The target is the thiol:disulfide interchange protein DsbD N-terminal domain-containing protein from Siphonobacter.

Target sequence: MRKIFTRLVVLLASVTSLWAQESVQQLEWDYSLSKTALQPGDEVELIVRAKVEKGWSLYSSDFKADIGPQPTHFEFVSNGTYSVLGPVVPISPQTKQDKTWEMNVSYFTKQAEFRQKVRIDKLDYFFTGYITGQVCHDKKGLCVPFRQAFNFDPRNAQ

Starting minibinder: SPIEALRRAFERITGRGGKEPSDEDVAELLELAEKVELTKKEWKMLRKLQRLFEKGEGRKHVLAFVYYILLKN

Every structure and binding outcome here is computed; none has been measured.

Does E20->Y + L71->I outperform the starting design, whose E20 touches target K140 and hydrogen-bonds to the G141 backbone, and whose L71 meets target Q70? No, it is predicted to underperform. Y20 lies against target H137, K140 and L142, I71 keeps Q70, and backbone hydrogen bonds to target G141 and H137 disappear. Neither change can be blamed alone. The starting design remains the template, meaning the best design so far.

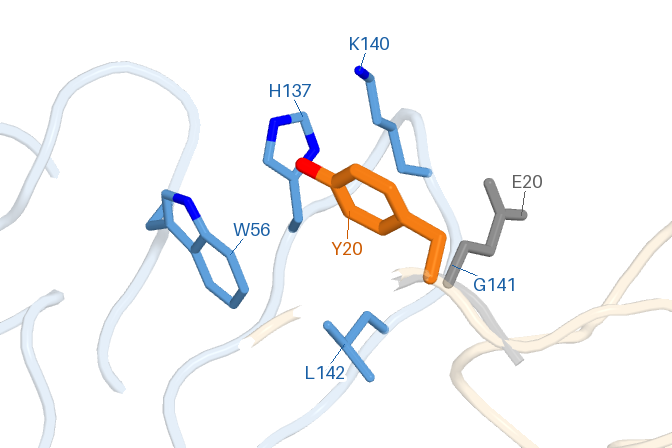
E20->Y near target H137, K140, G141 and L142, with the old side chain gray, the new one orange and target residues blue. In every panel, a dashed line is a polar contact in that particular model; the discussion ignores those that don't recur across predictions.

Should you prioritize F10->V + M45->F + L63->I, given that F10 rests on target P145, M45 on target I67 and W101, and L63 on target L142 and C143? There is no particular reason to; predicted binding is unchanged. V10 loses contact, F45 adds target T100, and I63 keeps both partners, so loss and gain may offset each other.

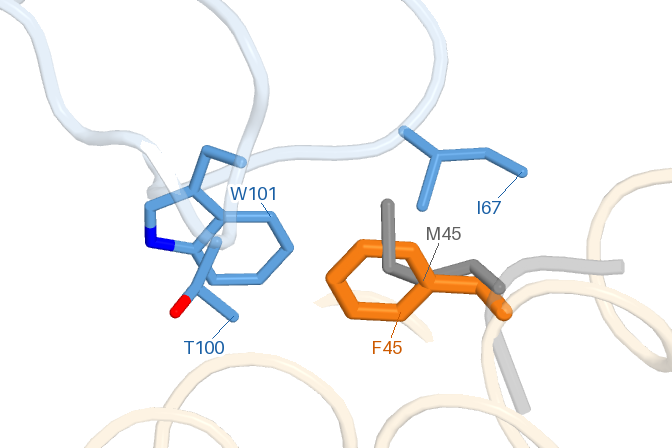
M45->F beside target I67, T100 and W101.

Binder R7 has no steady partner, E20 meets target K140 and G141, and binder R59 also meets G141. Would R7->W + E20->R + R59->V make the complex more or less stable? About equally stable, as modelled. W7 reaches target W19, R20 hydrogen-bonds to the K140 backbone, and V59 only grazes G141, apparently an even trade.

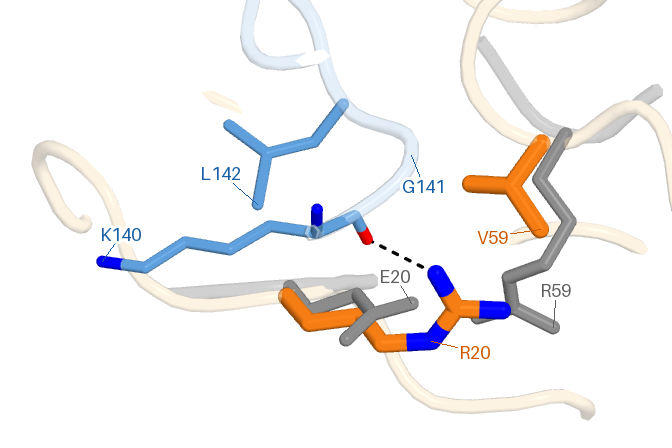
E20->R and R59->V beside target K140, G141 and L142.

Binder H61 hydrogen-bonds to target D98 and leans on T100 and W101, while binder E31 and E54 make no lasting contact. Does E31->R + E54->K + H61->E hold the target as well as before? Yes, and it is predicted to hold better, so all three changes enter the template. E61 keeps T100 and W101 but loses the hydrogen bond, and R31 and K54 stay out of contact. The contacts do not explain the gain.

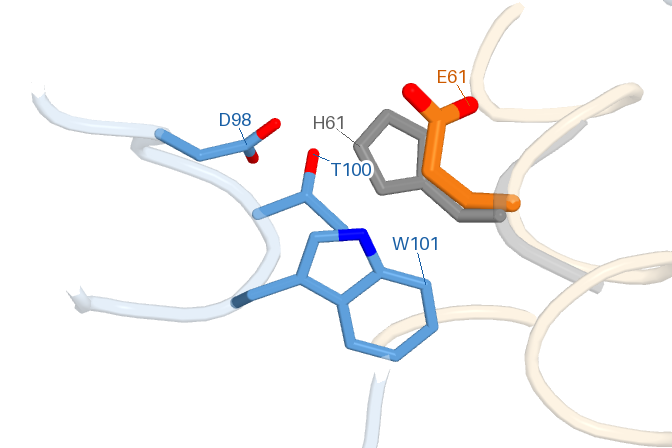
H61->E beside target D98, T100 and W101.

How does A64->E + L71->K affect the favourability of binding, when A64 touches target W101 and L71 target Q70? Computed favourability goes up, and both changes are carried forward. E64 hydrogen-bonds to target Y59 and W101 and reaches C143, despite the nearby negative charge of target D98. K71 merely brushes the target. Filling space that alanine leaves empty plausibly helps, though the two changes are not tested separately.

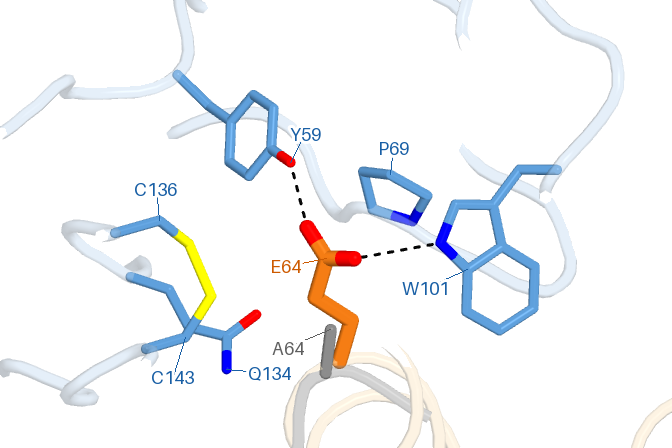
A64->E among target Y59, P69, W101 and C143.

Is it fair to say that R7->W + K60->I beats the template, where R7 is unengaged and K60 touches target C136, G141 and C143? No, predicted performance is on par. W7 finds no steady partner this time, while I60 sits against target D138, G141, L142 and C143. Packing may matter more than charge at position 60.

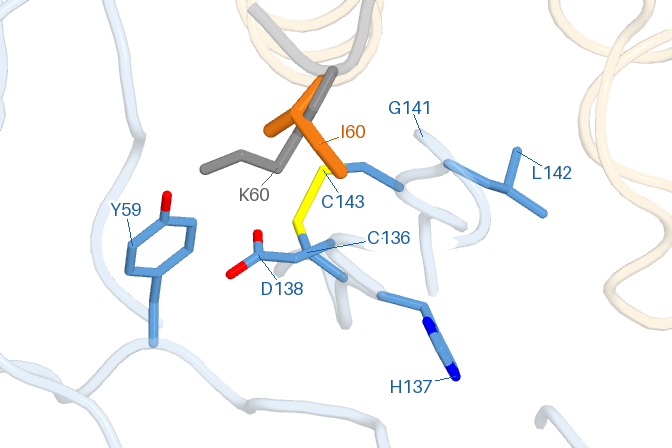
K60->I beside target C136, D138, G141, L142 and C143.

Does R7->N + E11->N deserve priority, with R7 out of contact and E11 near the like-charged target E22? Not especially; expected binding stays level. Neither asparagine engages the target, and the repulsion removed is probably weak.

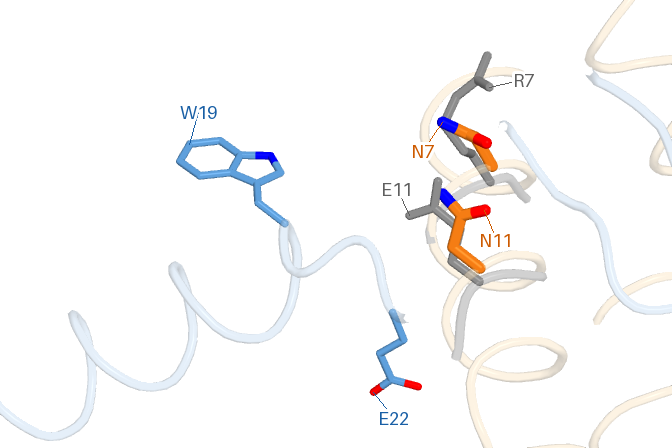
E11->N and R7->N near target W19 and E22.

If E64->I replaced the glutamate that hydrogen-bonds to target Y59 and W101, would the complex gain or lose stability? Its predicted stability is about the same. I64 gives up those bonds and nestles against target G68, P69, W101, C136 and C143. Nonpolar packing seems able to stand in for the polar contacts.

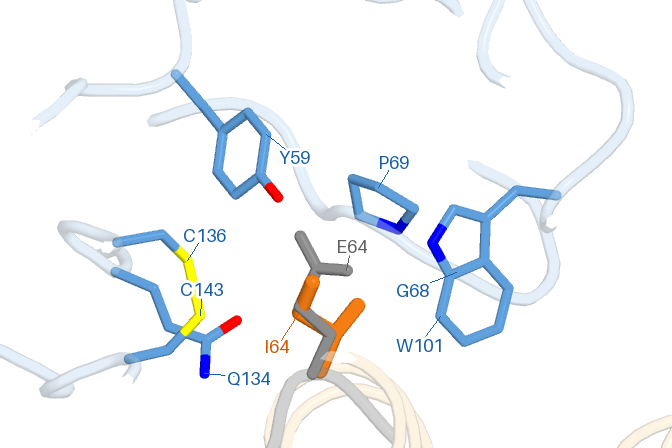
E64->I among target Y59, G68, P69, W101, C136 and C143.

Does the binder hold on as well with M45->W, which enlarges a side chain lying on target I67 and W101? Yes, just as well in the prediction. W45 adds target T100, as phenylalanine does, suggesting that this patch accepts extra bulk without rewarding it.

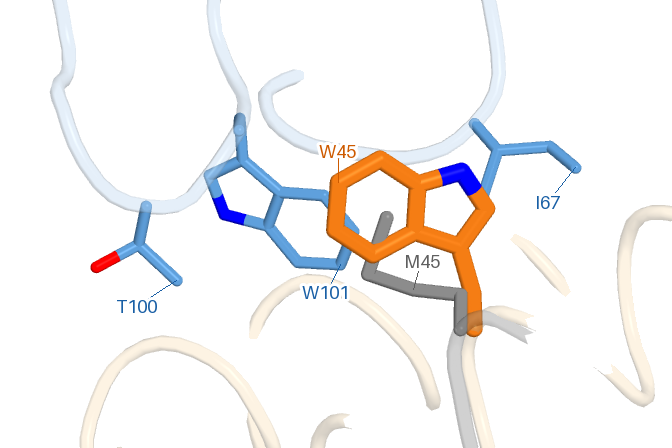
M45->W beside target I67, T100 and W101.

What does L63->F, at a leucine resting on target L142 and C143, do to the favourability of binding? It is predicted to rise, and F63 joins the template. The ring keeps both partners, and the residue's backbone gains a hydrogen bond to target Q134. The backbones of binder G17 and G18 now bond to target Q26 and K140, respectively. This lone change earns the credit, perhaps because the larger side chain seats the helix and nearby loop better.

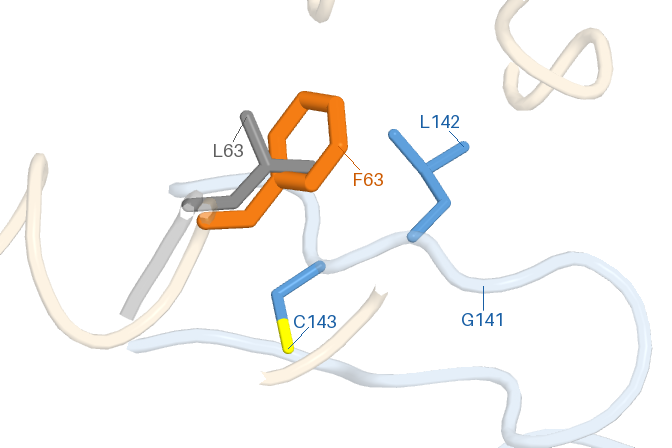
L63->F beside target G141, L142 and C143.

Alongside those two bonded glycines, binder Y67 spans target W19, Q70, G133, Q134 and P145. Does G17->Q + G18->H + Y67->H outperform the template? No, it is computed to underperform. Q17 and H18 both hydrogen-bond to target Q25. H67 touches only target Q70 and Q134, bonding to the latter, while binder F63 loses its own bond there. The loop may need glycine's backbone freedom, but this variant cannot separate that from the change at 67.

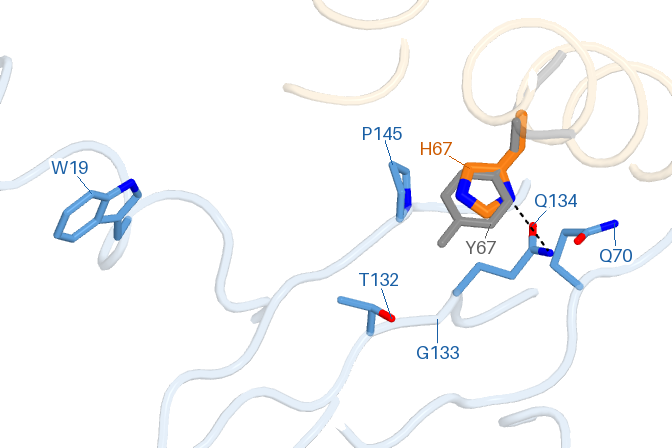
Y67->H among target W19, Q70, G133, Q134 and P145.

Should K41->M + E42->V move up your list, considering that both old residues touch target I67 and K41 forms a salt bridge with target D66? There is little reason; modelled binding is unchanged. V42 keeps I67, while M41 skims it and cannot form the bridge, which therefore looks dispensable.

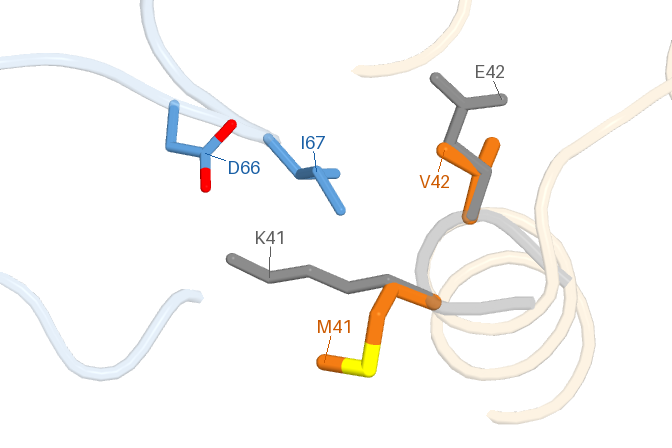
K41->M and E42->V beside target D66 and I67.

Would the complex be more or less stable with R7->V, replacing an arginine that just grazes target W19? It is expected to be about equally stable. V7 makes no lasting contact, consistent with a position at the fringe of the interface.

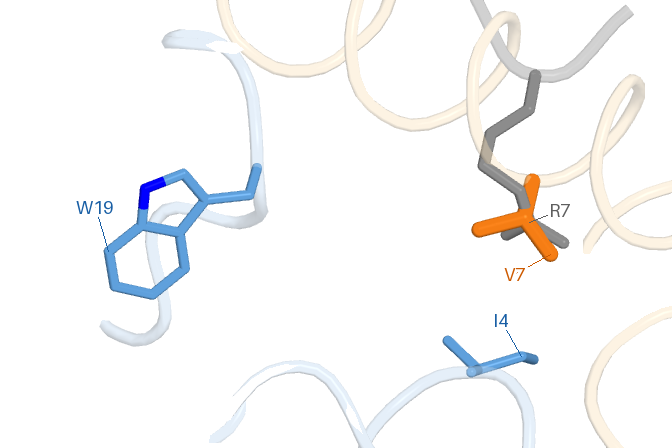
R7->V near target I4 and W19.

Binder F10 covers target P145, K60 lies along target C136, G141 and C143 and pairs with D138, and F63 covers target L142 and C143. Does F10->A + K60->L + F63->V still hold on as well? No, its predicted hold is far weaker. A10 leaves P145, L60 keeps its packing without the salt bridge, and V63 loses L142 and the bond to target Q134. Since earlier variants tolerate substitutions at all three positions, the likely cost is shrinking both aromatic side chains so far at once.

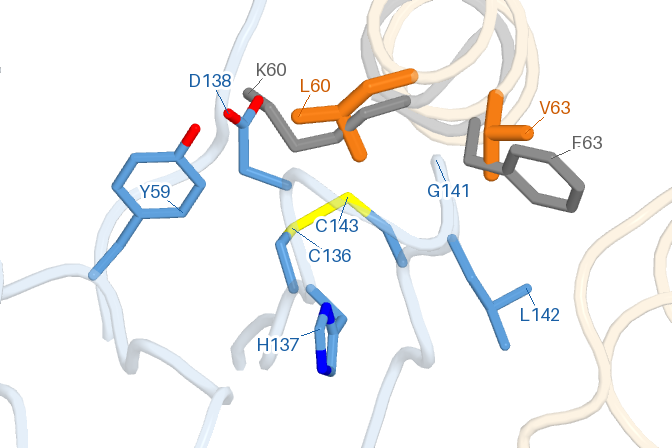
K60->L and F63->V beside target C136, D138, G141, L142 and C143.

How does favourability respond to E64->H, at the residue bonded to target Y59 and W101? It is essentially unaffected in the model. H64 keeps both hydrogen bonds and similar packing, adding target G68. With glutamate, isoleucine and histidine all comparable, occupying this space appears to matter more than charge.

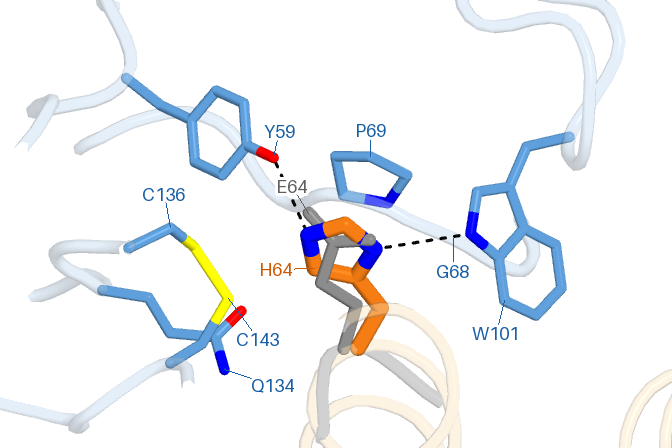
E64->H among target Y59, G68, P69, W101 and C143.

Can we say that E42->L + F63->M improves on the template, whose E42 touches target I67 and whose F63 engages target Q134, L142 and C143? No, it is predicted to do far worse. The binder sits differently on the target, and neither new residue makes steady contact. Valine is tolerated at 42, so losing the ring at 63 is the likelier cause, though unproven.

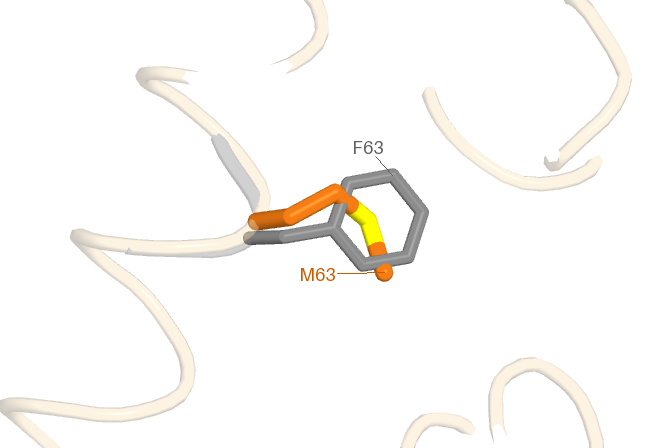
F63->M, with the old binder laid onto the new pose and no target residue near enough to draw.

Is T14->V + K19->V + Y67->N worth prioritizing, when T14 touches target P145, K19 brushes target L142, and Y67 spreads over target W19, Q70, G133, Q134 and P145? Not particularly; predicted binding is about the same. V14 adds target V144, V19 still brushes L142, N67 retains only glancing contacts, and binder F63 loses its bond to Q134. Either V14 compensates, or the tyrosine and that bond matter less than they appear to.

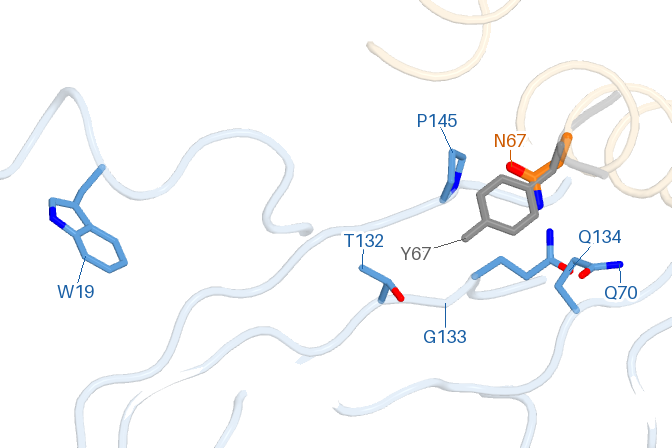
Y67->N among target W19, Q70, G133, Q134 and P145.

The best design carries E31->R + E54->K + H61->E + L63->F + A64->E + L71->K. It is predicted to bind far better than the start, with a confidently modelled interface.

Final sequence: SPIEALRRAFERITGRGGKEPSDEDVAELLRLAEKVELTKKEWKMLRKLQRLFKKGEGRKEVFEFVYYILKKN

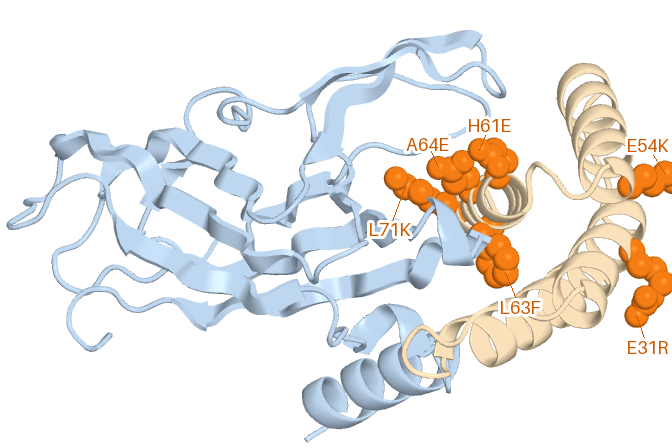
The final complex, with the target pale blue, the binder pale orange and side chains that differ from the start as orange spheres.

The predictions favor an interface centred on the binder's fourth helix. The clearest preference is phenylalanine at 63, against target L142 and C143. Position 64 appears to want more bulk than alanine beside target W101 and C143, whether polar or nonpolar. Binder E61, F65 and Y68 extend the surface across target T100, W101, I67 and D66, although their individual worth is untested. Binder R31, K54 and K71 likewise arrive only in combinations.

Around that core, the predictions allow methionine or an aromatic residue at 45, over target I67 and W101, and lysine or isoleucine at 60. Variants at 7, 11 and 41 bring no predicted gain. The models argue against shrinking binder F10 and F63 together, against methionine at 63 paired with leucine at 42, against replacing loop glycines 17 and 18 along with Y67, and against combining tyrosine at 20 with isoleucine at 71.